The binder covered a surface of a Sphingopyxis cupin type-2 domain-containing protein where strands bearing hydrophobic and charged side chains met a long, largely polar loop. All structures and binding outcomes here were computed, and none was tested by experiment.

Target sequence: MEKTALTWTDDVSDPLFGIWRFVDPAANVIEIGTGRFAAGQKMPETGNSQHPLREISIILEGEIETKSGGKTERLRAGDIVTIPPHQIQNSRFVADTKLVYIFFGHRRCREDEDS

Starting design, a 94-residue helical minibinder: GLFDFLDYLADEVHDPFAYYLKAIVESDVAEHGEELIDPADVEEFEEEARRLLAEIEAAEDANDQEAQNRLRRQLRKAMRRFLDRYRERVRRAQ

A model of the two together, with the target as the first chain:
Amino acid sequence: MEKTALTWTDDVSDPLFGIWRFVDPAANVIEIGTGRFAAGQKMPETGNSQHPLREISIILEGEIETKSGGKTERLRAGDIVTIPPHQIQNSRFVADTKLVYIFFGHRRCREDEDS
Amino acid sequence: GLFDFLDYLADEVHDPFAYYLKAIVESDVAEHGEELIDPADVEEFEEEARRLLAEIEAAEDANDQEAQNRLRRQLRKAMRRFLDRYRERVRRAQ
């Protein structure tokens, strides 16, 4: 059994801090960490992002406008959101925000098929 | 090419912020053009990133949480440095 506390980045331009990350040889990944963002910040700064692992985010403080999967949600303290694998997303931070994220799944998806 | 390397890099490390940085580079290049990419900057970035990937893999194998976090931050800084150099060339071209 191990215990630790939340640790936050001191630099919002690198806003995520990984607390625990476990990778096994069978390409399974799980990470829990924190995010700290300034009001007005966008993630990504330009364009849209996607990733092959599932995200779960728990909003502790602040407010976010997130666009993903053809939906727009306003997220506030106490909200929990999940972003499935490969779902295109972007976020605008309406207020200074702190969250906890969990990022997990298979480290490698099947290789893309030719087509 | 650079985009193929960014895909490879992001999928090798599975770092949550690296996917955001990849998206930013792709978006900026699509908007302002591939001709402003300096091949020397690409070579420098790819060489540094490959070295960091090897170190990250070793830290993962050792289950070294501090080293993983530190090395992934170094990788993010390398990605940001490349982006900043590209953005500077865009500014000079305008």
């Amino acid at each position: 059994m191990e215990k630790t506390a939340l640790t936050w980045t001191d630099d919002v331009s690198d806003p995520l801090f990984g607390i625990w990350r476990f990778v096994d040889p069978a390409a399974n990944v799980i990470e829990i960490g924190t995010g700290r963002f300034a009001a007005g910040q966008k993630m990504p700064e330009t364009g849209n992002s996607q990733h092959p692992l599932r995200e779960i985010s728990i909003i502790l403080e602040g407010e976010i406008e997130t666009k993903s999967g053809g939906k727009t949600e306003r997220l506030r303290a106490g909200d929990i959101v999940t972003i499935p694998p490969h779902q295109i997303q972007n976020s605008r931070f309406v207020a200074d925000t702190k969250l906890v994220y969990i990022f997990f799944g298979h480290r490698r998806c099947r290789e893309d098929e030719d087509s | 090419g650079l985009f193929d390397f960014l895909d490879y890099l992001a999928d090798e490390v599975h770092d949550p912020f690296a996917y955001y940085l990849k998206a930013i580079v792709e978006s900026d290049v699509a908007e302002h053009g591939e001709e402003l990419i300096d091949p020397a900057d690409v070579e420098e970035f790819e060489e540094e990133a490959r070295r960091l990937l090897a170190e990250i893999e070793a830290a993962e194998d050792a289950n070294d949480q501090e080293a993983q976090n530190r090395l992934r931050r170094q990788l993010r800084k390398a990605m940001r440095r490349f982006l900043d150099r590209y953005r500077e060339r865009v500014r000079r071209a305008q």

The binder's second helix lay against the target's Leu16, Met43, Tyr101 and Phe103 and followed the loop from Pro44 to Pro52. Arginines on its fourth helix paired with the target's Asp14, Glu31 and Glu45.

## E12V/E60D

E12V/E60D was predicted to strengthen binding and became the best design so far. In the binder's first helix, Val12 gave up the glutamate's bonds to target Arg107 and Arg108. In the third, the shorter Asp60 lost a salt bridge to Arg107 but kept one to target Arg21, which binder Gln68 now also engaged. The gain may reflect a better fit around Arg21, but neither swap was tested alone.

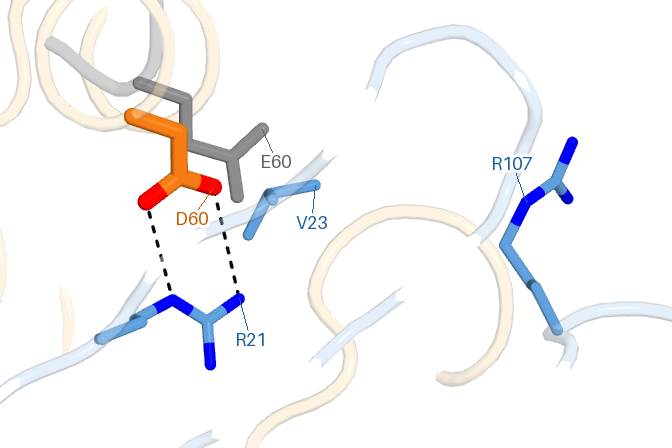
E60D near target Arg21, Val23 and Arg107, with the old side chain gray, the new one orange and target residues blue. In every panel, a dashed line is a polar contact in that particular model; the discussion ignores those that don't recur across predictions.

## R76K

Predicted affinity fell sharply with R76K. Arg76, on the binder's fourth helix, had formed a salt bridge with target Asp14, whereas lysine only grazed Asp14 and Leu16. Binder Arg73 also lost its bridge to Asp14. Positive charge alone seemed insufficient, perhaps because this site needed arginine's reach and broad guanidinium group.

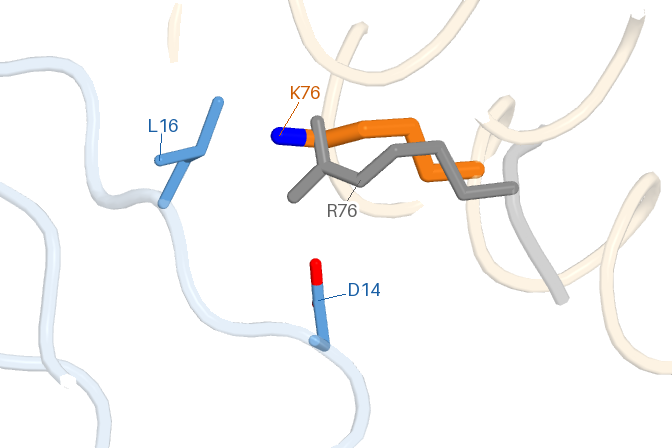
R76K with target Asp14 and Leu16.

## I24T

I24T raised predicted affinity and was carried forward with E12V/E60D. On the second helix, isoleucine had rested against target Pro44 and Glu45, while threonine hydrogen-bonded to the Glu45 backbone. Binder Tyr20, Ser27 and Arg76 gained hydrogen bonds to target Gln89, Thr46 and the Leu16 backbone, respectively. A small hydroxyl side chain apparently suited the loop's exposed backbone better than a hydrocarbon.

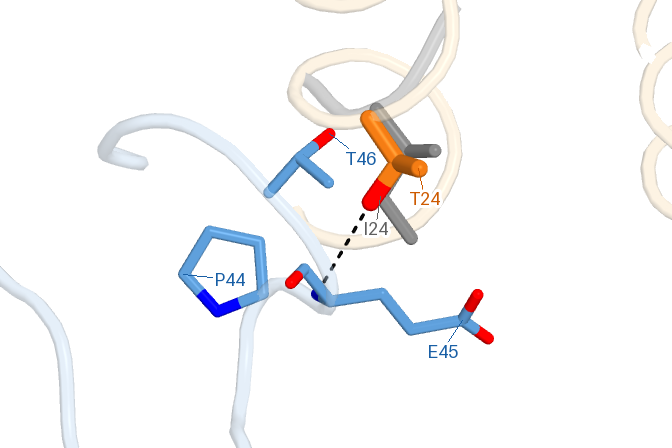
I24T with target Pro44, Glu45 and Thr46.

## R76D/R80H

R76D/R80H was predicted to weaken binding greatly. Binder Asp76 put a negative charge beside target Asp14, replacing both the salt bridge and the bond to the Leu16 backbone. Binder His80, shorter than arginine and mostly neutral, lost the bridge to target Glu45. Either change could have hurt on this acidic surface.

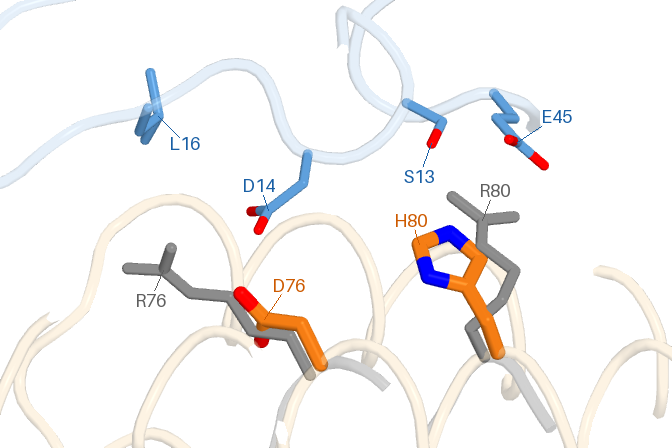
R76D/R80H with target Ser13, Asp14, Leu16 and Glu45.

## Q65E

Q65E caused a large drop in predicted affinity. Gln65, on the fourth helix, had lain against target Trp20 and hydrogen-bonded to the Arg21 backbone. The variant could not be placed reliably on the target, so its contacts were unknown. One possible cause was that glutamate, unlike glutamine, cannot donate a hydrogen bond to a backbone carbonyl.

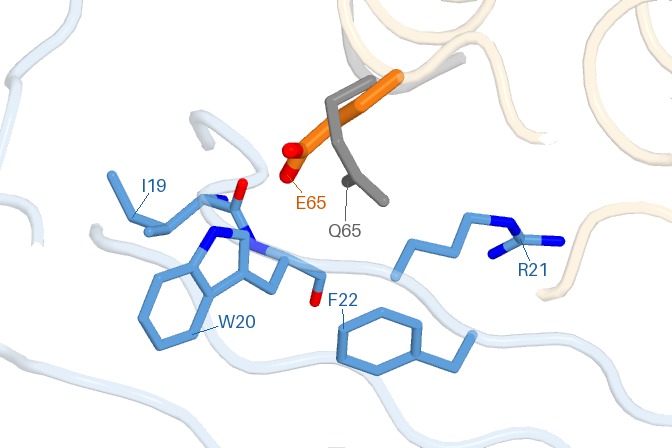
Q65E laid onto the earlier design's pose, with target Ile19, Trp20, Arg21 and Phe22.

## F17K/S27A

With F17K/S27A, both on the second helix, predicted binding was much weaker. Phe17 had nestled against target Pro15, Leu16 and Met43; lysine retained only Leu16 and formed a salt bridge with target Glu31. Binder Ala27 still touched target Thr46 but lacked the hydroxyl that had bonded to Thr46 and the Gly47 backbone. The new charge pair evidently did not offset the combined losses.

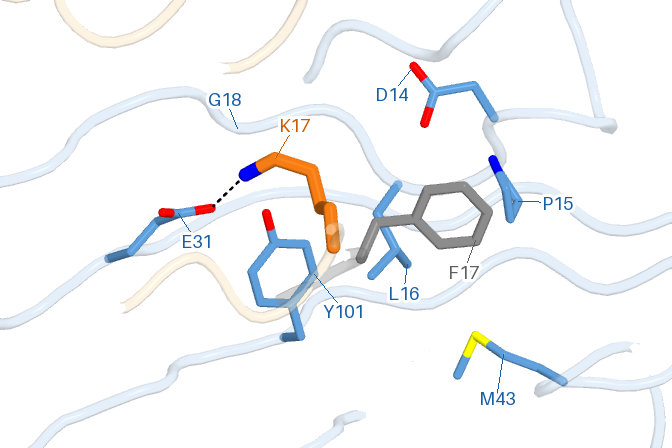
F17K with target Pro15, Leu16, Glu31 and Met43.

## Y8W

Y8W left predicted affinity about the same and was not kept. Tyr8, in the first helix, had made no lasting contact, while tryptophan leaned on target Arg110 and hydrogen-bonded to Glu111. These residues lay near the target's C-terminus, where contacts may have been too peripheral to matter.

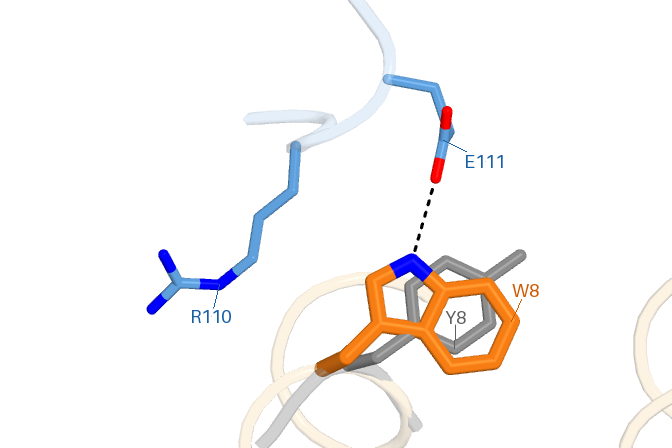
Y8W with target Arg110 and Glu111.

## D28W/D60N

D28W/D60N lowered predicted affinity. The bulky Trp28, on the second helix, lost aspartate's hydrogen bond to target Thr46, and binder Thr24 and Ser27 lost their bonds to the loop backbone. The neutral Asn60 stayed against target Val23 but could not form the salt bridge to Arg21. The two effects could not be separated.

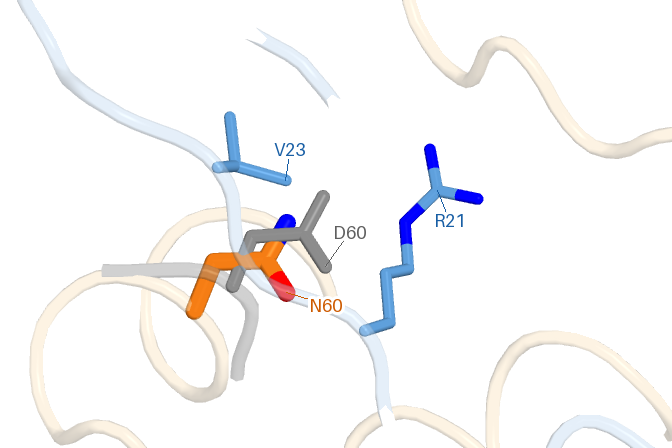
D60N with target Arg21 and Val23.

## D28E

Predicted binding was essentially unchanged by D28E, and the best design so far retained aspartate. Glutamate preserved the hydrogen bond to target Thr46 and added close contact with it, although binder Ser27 lost its own bond to that residue. The position seemed to tolerate extra length when the carboxylate remained.

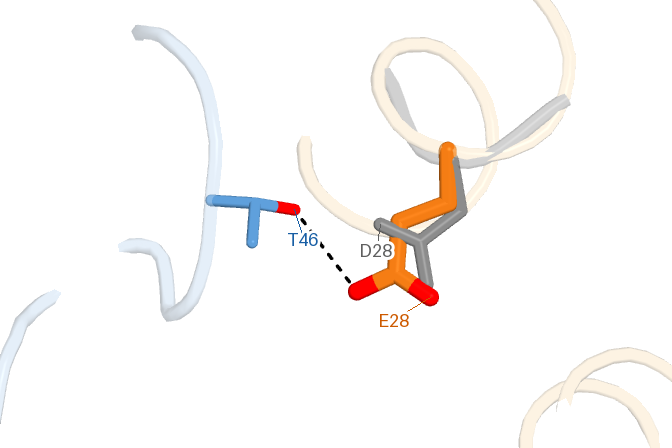
D28E with target Thr46.

## A23G/D60Y

The variant A23G/D60Y was predicted to weaken binding. Ala23 had fitted against target Pro44 and Ser49; glycine removed that methyl group and may have loosened the second helix. Binder Tyr60 lay against target Arg21 without the former salt bridge. Both variants that removed the acid at position 60 thus fared worse, though each included another swap.

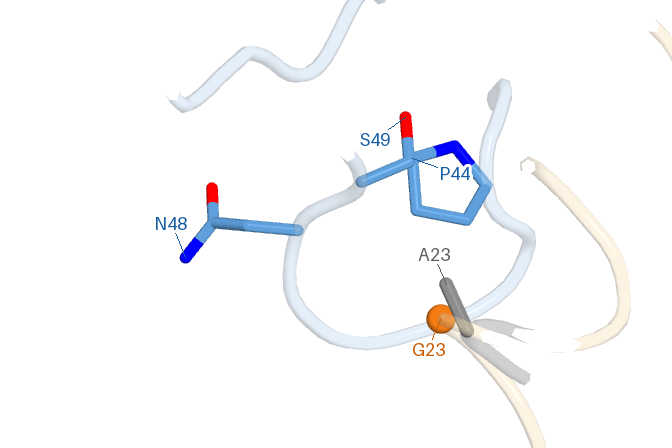
A23G with target Pro44, Asn48 and Ser49.

## T24L/R73I

Predicted affinity dropped steeply for T24L/R73I. Binder Leu24 touched target Glu45 but could not reproduce threonine's hydrogen bond to its backbone, and binder Tyr20 lost its bond to target Gln89. On the fourth helix, Arg73 had only brushed the target by this stage, and isoleucine made no stable contact. The result fitted a preference for a hydroxyl at position 24, although R73I may have contributed.

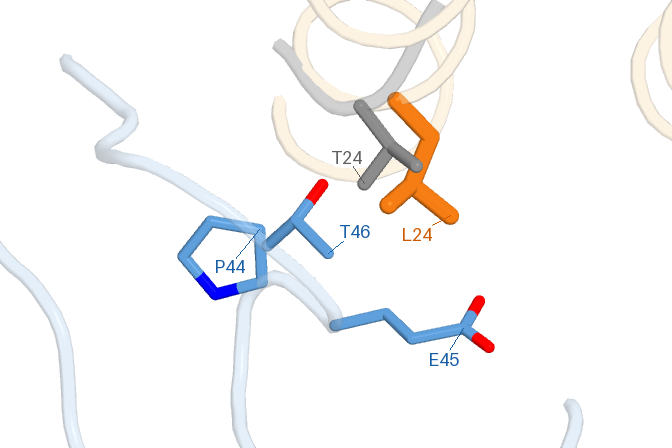
T24L with target Pro44, Glu45 and Thr46.

## P16F

P16F was predicted to weaken binding. Pro16, at the start of the second helix, had sat against target Glu31, Tyr101 and Phe103. Phenylalanine kept the aromatic contacts and reached target Leu16, His51 and Glu55, but the salt bridges from binder Asp60 to Arg21 and binder Arg72 to Glu31 disappeared. The larger ring may have shifted neighboring parts of the interface.

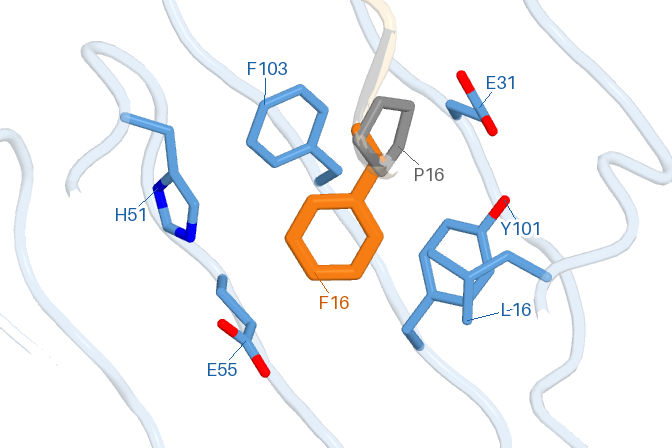
P16F with target Leu16, Glu31, His51, Glu55, Tyr101 and Phe103.

## P16V

Predicted affinity also fell with P16V. Valine touched target Leu16 and Phe103 but not Glu31 or Tyr101, and the bridge from binder Arg72 to Glu31 was again lost. Since valine is close to proline in size, bulk alone was unlikely to explain the preference.

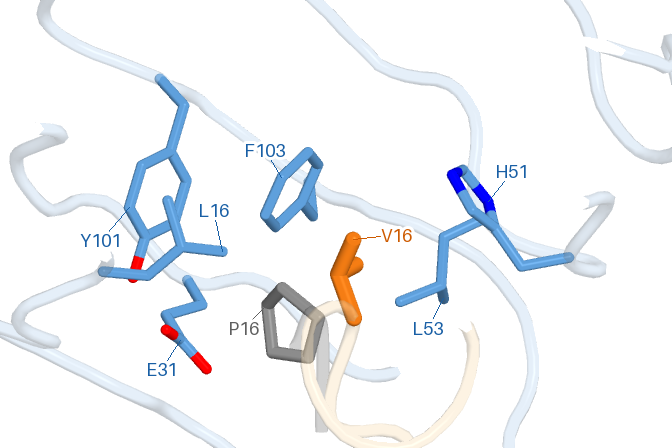
P16V with target Leu16, Glu31, Tyr101 and Phe103.

## P16R

P16R reduced predicted affinity despite a new salt bridge to target Glu55. Arginine kept contact with target Tyr101 and Phe103, but, like phenylalanine and valine, it lost the contact with Glu31 and the bridge from binder Arg72. Proline's compact ring and fixed backbone probably helped seat this end of the helix.

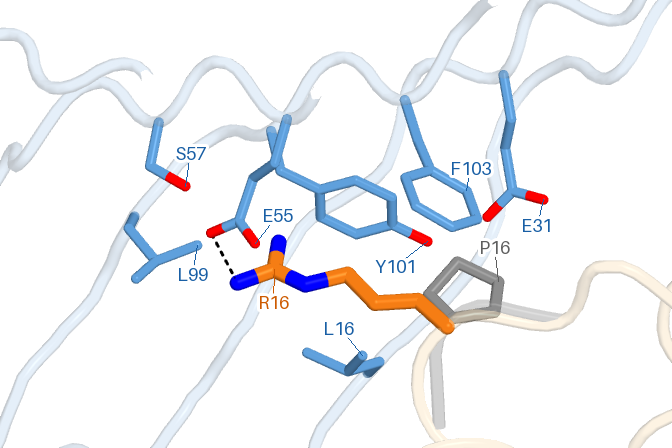
P16R with target Leu16, Glu31, Glu55, Tyr101 and Phe103.

## D28H

D28H was predicted to weaken binding. Histidine only skimmed target Glu45 and Thr46, losing aspartate's hydrogen bond, and binder Tyr19, Tyr20 and Ser27 lost bonds to target Ser49, Gln89 and Gly47. Together with the glutamate and tryptophan variants, this suggested that a carboxylate held Thr46 better than a ring did.

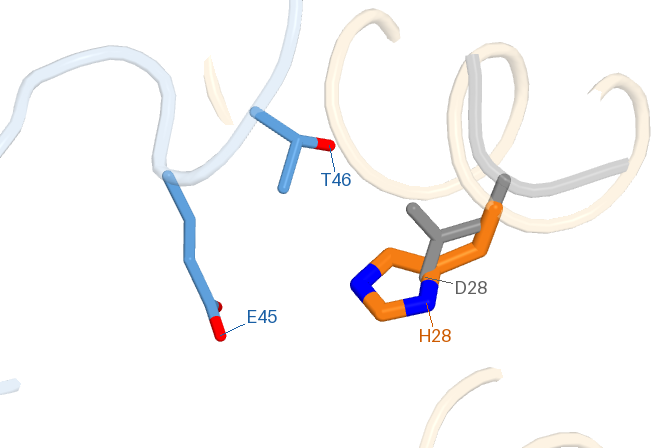
D28H with target Glu45 and Thr46.

## S27T/R72M

A large fall in predicted affinity accompanied S27T/R72M. Binder Thr27 touched target Thr46 and Gly47 but, despite its hydroxyl, did not make serine's hydrogen bonds. On the fourth helix, Met72 relieved the like-charge approach to target Arg21 but lost the salt bridge to Glu31 and most contact with Arg21. Either swap may have been responsible.

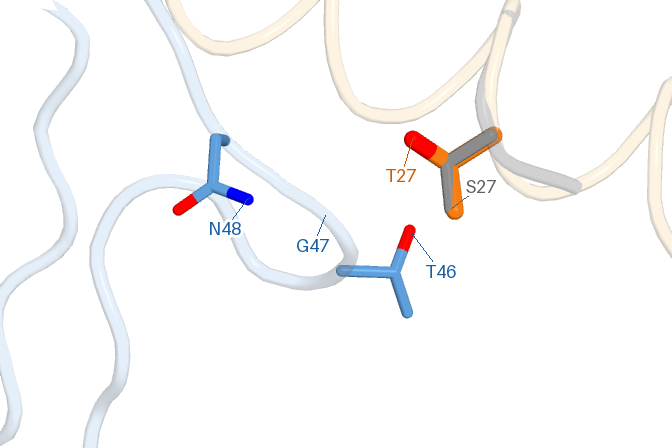
S27T with target Thr46, Gly47 and Asn48.

## The best design and what the target favored

The best design overall carried E12V/I24T/E60D. Its interface was modelled with confidence, and its predicted binding was much stronger than that of the starting design.

Final sequence: GLFDFLDYLADVVHDPFAYYLKATVESDVAEHGEELIDPADVEEFEEEARRLLAEIEAADDANDQEAQNRLRRQLRKAMRRFLDRYRERVRRAQ

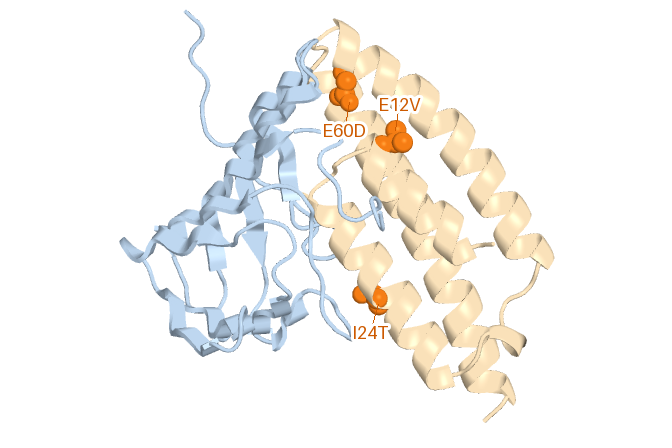
The whole final complex, with the target pale blue, the binder pale orange and side chains that differ from the start as orange spheres.

The predictions favored a second helix with proline at binder position 16, against target Tyr101 and Phe103, and small polar groups along the target loop: threonine at 24 for the Glu45 backbone and aspartate or glutamate at 28 for Thr46. On the fourth helix, they favored glutamine at 65 for the Arg21 backbone and arginine at 76 for Asp14.

Paired swaps gave less certain support for binder Phe17 on the hydrophobic patch, Ala23 and Ser27 against the loop, an acid at 60 facing target Arg21, and Arg72 and Arg80 facing target Glu31 and Glu45. Binder Tyr19 and Tyr20 also lined the interface but were never varied.

The predictions argued against replacing Pro16, placing large hydrophobic groups at 24 or rings at 28, putting an acid at 65, and shortening or reversing the charge of Arg76. New contacts offered no predicted benefit when they were peripheral or came at the expense of the central hydrogen bonds and salt bridges.